The binder covered a surface made mostly of loops on a copper-binding protein from Sphingomonadales. Exposed phenylalanines, a methionine and an isoleucine formed a hydrophobic patch there, bordered by polar side chains and glycine-rich backbone.

Target sequence: MRSLSLAVCGLLLAGPGFAQSPNWLNARTIEIDMKNFAFVPATITLQRGVPYRLRFVNTAGGGHNFVAKAFFQQASIAPASRSTINKGEVDLGGGESGDVRLVVNRIGTYDVHCSHFMHSIFGMKGKIVVR

The starting design was a 67-residue minibinder with two helices and an N-terminal loop: MKRRKKTKREKLESLAEEFAEFAKRMYKKFRRAVKSGDPTKMAIAITMFYIYFYQFLKELLEILERR

All structures and outcomes described here were computed, and none has been checked by experiment.

## Variant 1

In the binder's first helix, serine 14 went to leucine and glutamate 17 to valine; both had hydrogen-bonded to the backbone of target Gly61. In the second helix, methionine 48, which lay against target Met118, Ile121 and Phe122, went to serine.

Our calculations indicated that these edits strongly disfavored complex formation, and they were dropped. No reliable bound structure emerged. Removing hydrogen-bonding groups while shrinking a hydrophobic side chain may have undermined both regions.

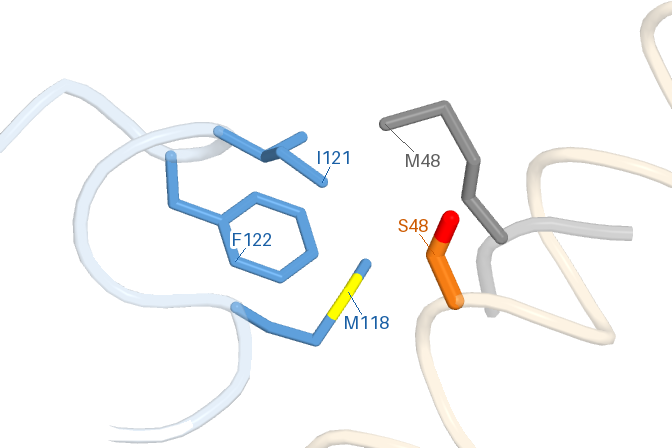
Methionine 48 to serine near target Met118, Ile121 and Phe122, with the old side chain gray, the new one orange and target residues blue. These views use one predicted model apiece and draw its polar contacts as dashes; a bond that most other predictions lack is treated as absent in the text.

## Variant 2

The edits were lysine 2 to alanine, serine 14 to tyrosine, arginine 25 to phenylalanine and glutamine 55 to arginine. On the target, Lys2 had grazed Glu96, Ser14 had bonded to Gly61, Arg25 had bonded to the Phe37 and Phe122 backbones, and Gln55 had touched Phe117.

The prediction was that the target would be held more weakly, so the starting design stayed. The binder shifted: Tyr14 reached target Asn36, Phe37 and His119, Phe25 moved onto Met118 and Ile121, and Arg55 still met Phe117. The new contacts may not have repaid the lost backbone hydrogen bonds.

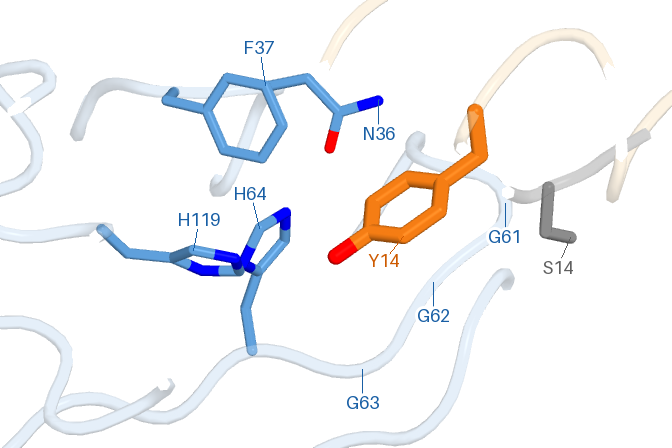
Serine 14 to tyrosine, with target Asn36, Phe37, Gly61 to His64 and His119.

## Variant 3

Glutamate 17 went to leucine, methionine 48 to tryptophan, isoleucine 51 to phenylalanine and glutamine 55 to isoleucine. Glu17 had bonded to target Gly61, Met48 had covered the hydrophobic patch, and Ile51 and Gln55 had rested on target Phe117.

We expected this variant to bind far more weakly than the starting design and set it aside. Its position on the target was uncertain. Two larger rings on neighboring helical turns might have crowded the patch, though no edit was isolated.

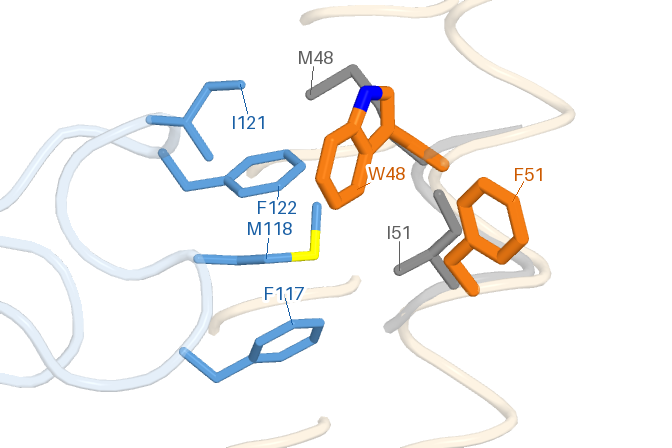
Methionine 48 to tryptophan and isoleucine 51 to phenylalanine, laid onto the earlier pose, with target Phe117, Met118, Ile121 and Phe122.

## Variant 4

Phenylalanine 22 went to leucine, lysine 29 to arginine, isoleucine 51 to leucine and tyrosine 52 to phenylalanine. On the target, Phe22 had contacted Phe37 and Phe122, Lys29 had met Phe122, Ile51 had met Phe117, and Tyr52 had lain against Phe37 and Met118.

When these edits were introduced, the modelled complex was much weaker, and they were discarded. No dependable pose was found. All were conservative, but losing the ring that bridged two target phenylalanines was one plausible cause.

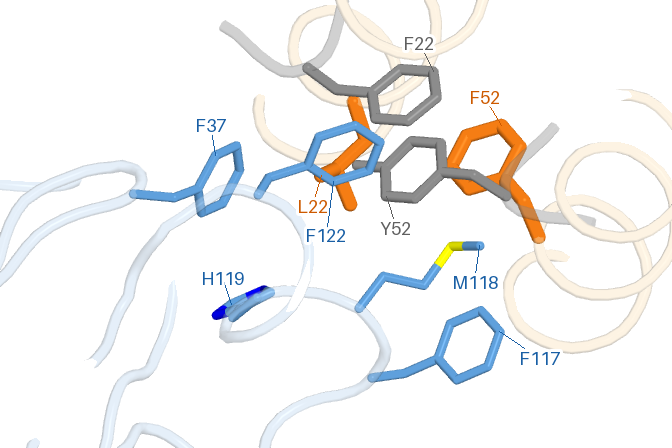
Phenylalanine 22 to leucine and tyrosine 52 to phenylalanine, with target Phe37, Phe117, Met118, His119 and Phe122.

## Variant 5

The only edit was serine 14 to alanine, removing the hydroxyl that had bonded to the backbone of target Gly61.

With this edit, the predicted association improved, making it the best design so far. Ala14 still sat against Gly61, while binder Met1 left target Leu92. Glycine allows a close approach, and a methyl group probably fitted there without the cost of stripping water from a hydroxyl.

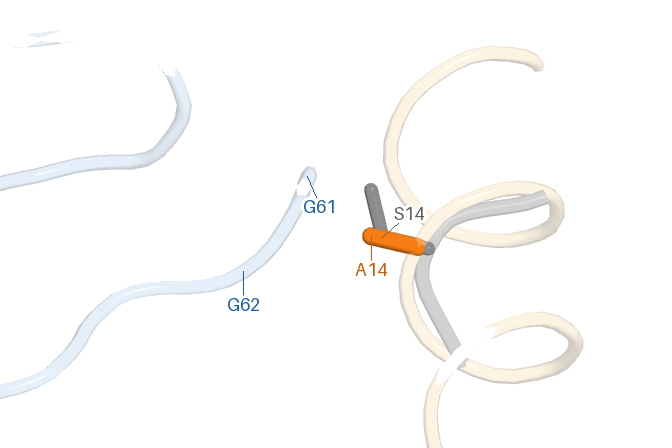
Serine 14 to alanine beside target Gly61 and Gly62.

## Variant 6

Lysine 6, in the binder's loop, went to isoleucine, and glutamate 18 to glycine. Lys6 had bonded to the target's Gly61 backbone; Glu18 had lain against Asn36 and Phe37 and hydrogen-bonded to His119.

The pair made for a much worse binder in the predictions and was not kept. The complex could not be modelled with confidence. Neither new side chain could hydrogen-bond, and glycine may also have loosened the helix.

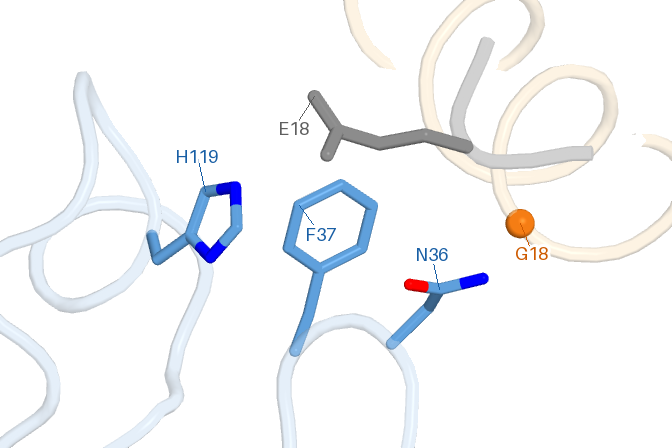
Glutamate 18 to glycine, with target Asn36, Phe37 and His119.

## Variant 7

Arginine 3 went to histidine, lysine 6 to arginine, alanine 14 to phenylalanine and phenylalanine 22 to tyrosine. Arg3 had formed a salt bridge with target Glu96 and bonded to the Asp91 backbone. Lys6 and Ala14 had met target Gly61, and Phe22 had bridged Phe37 and Phe122.

Our calculations indicated that this set heavily disfavored the complex, so it was dropped. It yielded no trustworthy pose. A ring crowding Gly61, a hydroxyl among the phenylalanines or the loss of arginine's charge could each have contributed.

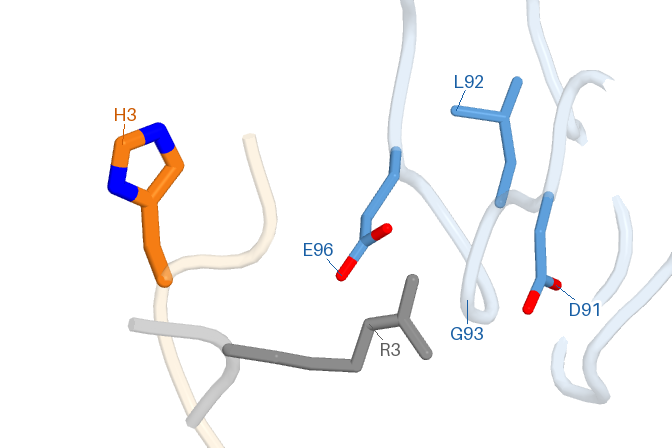
Arginine 3 to histidine, laid onto the earlier pose, with target Asp91, Leu92, Gly93 and Glu96.

## Variant 8

Alanine 14, resting against target Gly61, went to methionine.

With this edit adopted, the target was predicted to be held far more weakly, so alanine stayed. Met14 still touched Gly61, but binder Glu17 lost a hydrogen bond to target Asn36. The longer side chain probably wedged the helix away from the loop, suggesting that small size mattered more here than hydrophobicity.

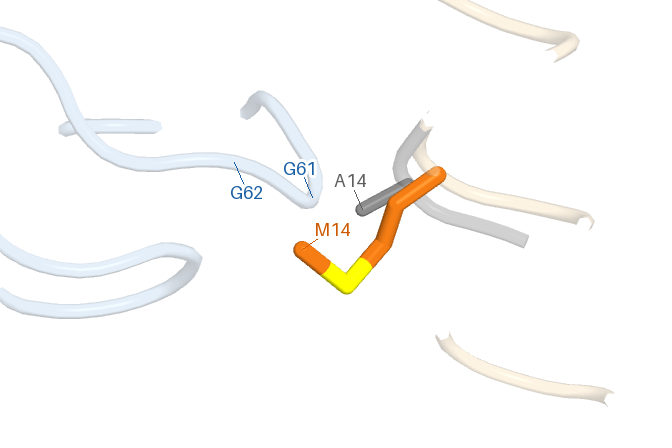
Alanine 14 to methionine beside target Gly61 and Gly62.

## Variant 9

Alanine 14, beside target Gly61, returned to serine, while arginine 25 went to tyrosine, methionine 48 to isoleucine and tyrosine 52 to lysine. Arg25 had bonded to the target's Phe37 and Phe122 backbones, and Met48 and Tyr52 had shared target Met118.

We expected binding to be much weaker than for the best design so far, which was retained. No convincing complex formed. Beyond undoing a favorable edit, the variant removed arginine's hydrogen-bond donors and put a charge at the hydrophobic patch, both plausible costs.

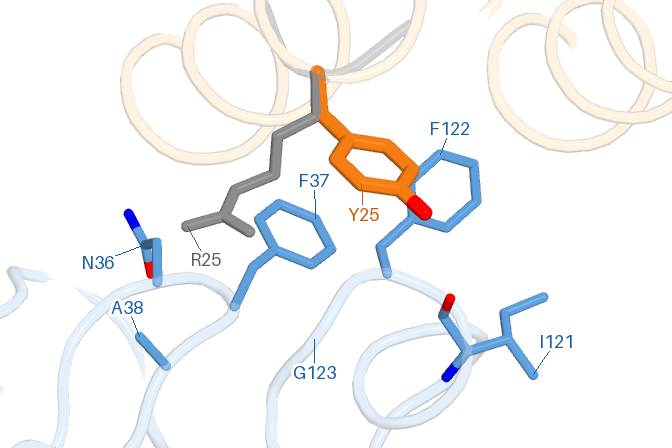
Arginine 25 to tyrosine, laid onto the earlier pose, with target Asn36 to Ala38 and Ile121 to Gly123.

## Variant 10

Lysine 29, which touched target Phe122, went to arginine, and glutamine 55, which touched target Phe117, went to histidine.

When both were introduced, the modelled complex was tighter, and this became the best design so far. Arg29 stayed on Phe122 and added a hydrogen bond to the target's Ile121 backbone, while His55 remained on Phe117. Arginine's longer reach or histidine's flat ring against an aromatic neighbor could explain the gain.

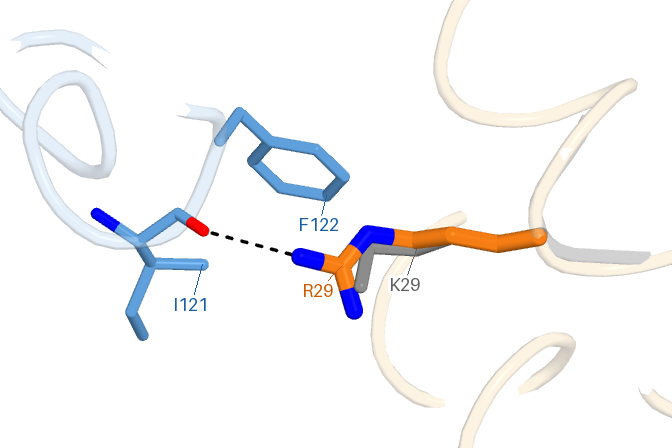
Lysine 29 to arginine, with target Ile121 and Phe122.

## Variant 11

Lysine 6 went to glutamine, methionine 26 to phenylalanine, lysine 28 to alanine and isoleucine 51 to leucine. On the target, Lys6 had bonded to Gly61, Met26 had touched Phe122, and Ile51 had touched Phe117 and Met118; Lys28 had no lasting partner.

With these edits, the computed association improved, and all were carried forward. Gln6 kept the Gly61 bond, Phe26 only brushed Phe122, Leu51 retained Met118, and Ala28 stayed clear. Binder Glu17 lost its hydrogen bonds to target Asn36 and Gly61. The contacts did not explain the gain, though alanine and leucine may have steadied the helices.

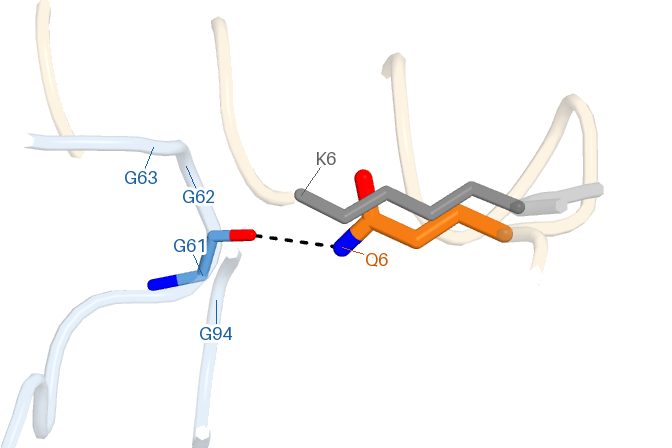
Lysine 6 to glutamine, with target Gly61 to Gly63 and Gly94.

## Variant 12

Glutamate 17 went to glutamine, phenylalanine 22 to histidine, arginine 29 to histidine and leucine 51 to asparagine. On the target, Glu17 had grazed Asn36 and Gly61, Phe22 had contacted Phe37 and Phe122, Arg29 had bonded to Ile121, and Leu51 had met Met118.

Together these made for a far worse predicted binder and were rejected. Its placement was unresolved. Polar groups at binder positions 22 and 51 probably suited the hydrophobic patch poorly, and histidine lacked arginine's reach.

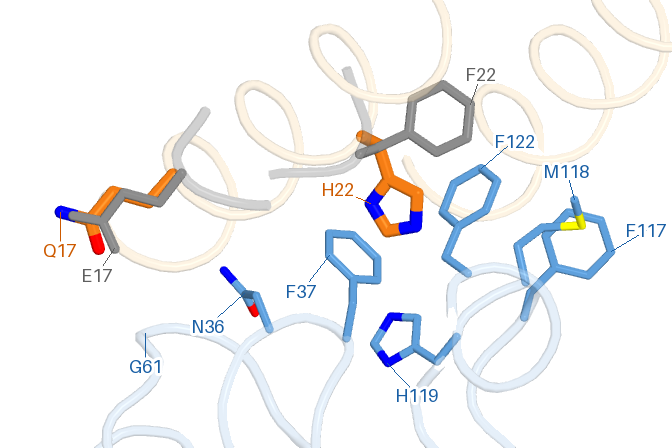
Phenylalanine 22 to histidine and glutamate 17 to glutamine, with target Asn36, Phe37, Gly61, Phe117 to His119 and Phe122.

## Variant 13

Methionine 1 went to valine, and methionine 48 and tyrosine 52 both to phenylalanine. On the target, Met1 had touched Leu92, Met48 had covered Ile121 and Phe122, and Tyr52 had covered Phe37 and Met118.

Our calculations indicated that the set was about neutral toward complex formation, and it was not adopted. Val1 found no stable partner, and Phe52 kept tyrosine's contacts. Phe48 reached target Met118 while binder Leu51 lost it, perhaps an even trade.

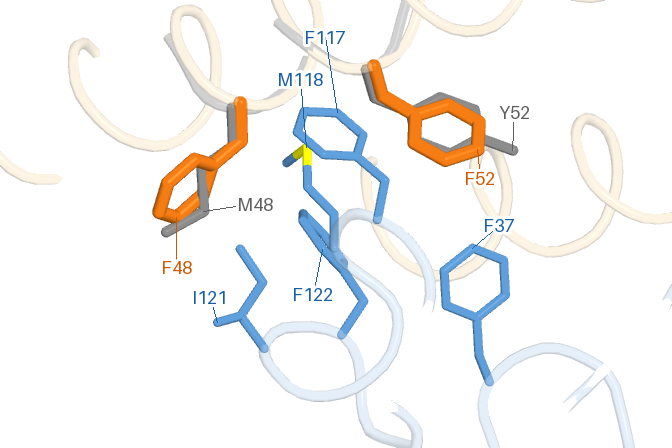
Methionine 48 and tyrosine 52 to phenylalanine, with target Phe37, Phe117, Met118, Ile121 and Phe122.

## Variant 14

Arginine 3 and arginine 29 went to glutamate, glutamate 21 to aspartate and methionine 48 to proline. On the target, Arg3 had paired with Glu96, Glu21 had lain against Asn36 and Phe37, and Arg29 and Met48 had engaged Ile121 and Phe122.

The predicted hold on the target was far weaker, so these edits were discarded. Asp21 gained a hydrogen bond to target Asn36, but Glu3 scarcely met Glu96, Glu29 lost contact, and Pro48 kept only Phe122. Charge repulsion, the lost Ile121 bond and a proline within the helix were all likely penalties.

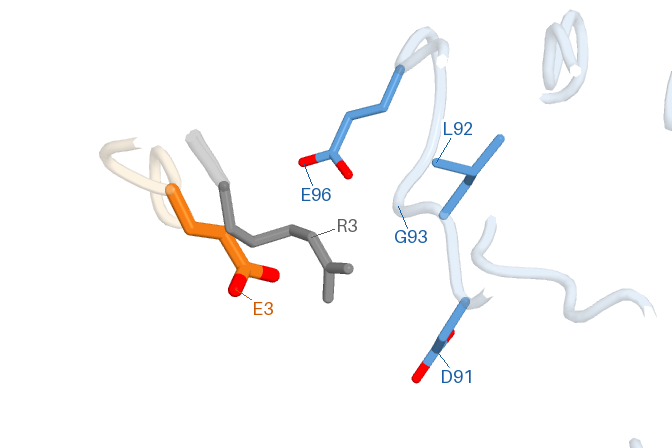
Arginine 3 to glutamate, with target Asp91, Leu92, Gly93 and Glu96.

## Variant 15

Methionine 48, against target Ile121 and Phe122, went to phenylalanine on its own.

We expected binding on par with the best design so far, and methionine stayed. Phe48 again gained target Met118 as binder Leu51 lost it, and binder Glu17 recovered its bond to target Gly61. The ring apparently redistributed the packing without improving it.

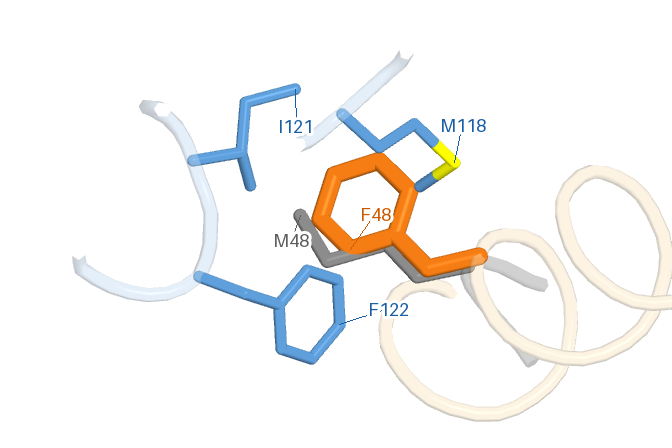
Methionine 48 to phenylalanine, with target Met118, Ile121 and Phe122.

## Variant 16

Methionine 1, which touched target Leu92, went to valine. Leucine 12 went to isoleucine and alanine 45 to leucine; neither had made lasting contact with the target.

When these were introduced, the modelled complex was tighter, giving a new best design so far. Val1 made a backbone-to-backbone hydrogen bond with target Ser97, Leu45 reached target Phe122, and Ile12 stayed clear. Binder Arg3 lost its bond to target Asp91. Extra cover for Phe122 or the new strand contact may have helped, though Val1 had not made that contact in variant 13.

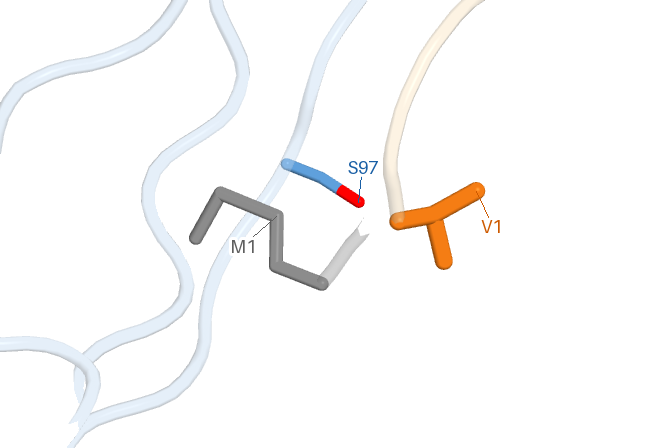
Methionine 1 to valine beside target Ser97, with the old binder laid onto the new pose.

## Variant 17

Arginine 3, now only skirting target Gly61 and Gly94 to Glu96, went to histidine. Methionine 48 and tyrosine 52 went to phenylalanine; the former had covered target Met118, Ile121 and Phe122, and the latter Phe37, Phe117 and Met118.

With these edits, the predicted association held about steady, and they were not kept. His3 made no lasting contact, while both phenylalanines preserved their predecessors' partners. Arg3 and the Tyr52 hydroxyl seemed to contribute little in this arrangement.

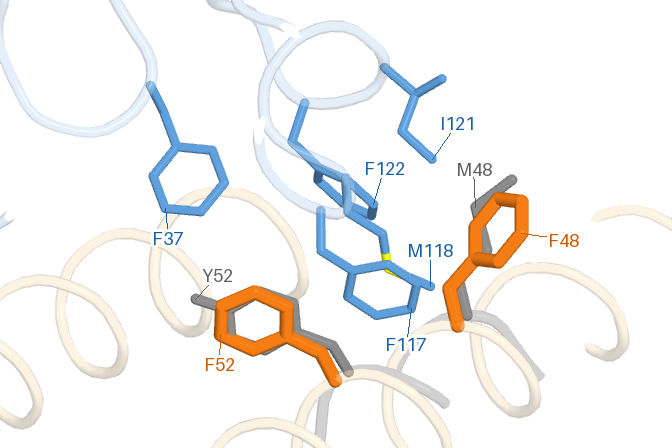
Methionine 48 and tyrosine 52 to phenylalanine, with target Phe37, Phe117, Met118, Ile121 and Phe122.

## The final design

Variant 16 was the best overall, with a confidently modelled interface and far stronger predicted binding than the start. It carried Val1, Gln6, Ile12, Ala14, Phe26, Ala28, Arg29, Leu45, Leu51 and His55.

Final sequence: VKRRKQTKREKIEALAEEFAEFAKRFYARFRRAVKSGDPTKMAILITMFYLYFYHFLKELLEILERR

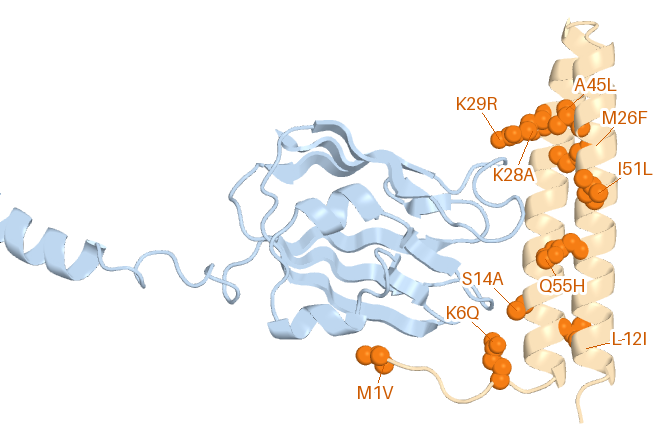
The final complex, with the target pale blue, the binder pale orange and side chains differing from the start as orange spheres.

## What this target wants

The predictions favored hydrophobic cover for target Phe37, Phe117, Met118, Ile121 and Phe122, supplied by binder Phe22, Leu45, Met48, Leu51 and Tyr52, with His55 at the edge. Phenylalanine served about equally well at positions 48 and 52.

Around that patch, they favored long hydrogen-bonding side chains: binder Arg25 and Arg29 for the target's Phe37, Ile121 and Phe122 backbones, Glu18 for His119, and Gln6 for Gly61. Binder Glu21 lay against target Asn36 and Phe37, while Val1 and Lys2 engaged target Ser97 and Glu96.

The clearest preference, supported by single edits, was for a small nonpolar residue at binder position 14, facing target Gly61; bulk there was best avoided. Combined edits also argued, less directly, against replacing binder Phe22, Glu18 or Arg25, making the hydrophobic face more polar, putting proline in the second helix, or placing an acid near target Glu96.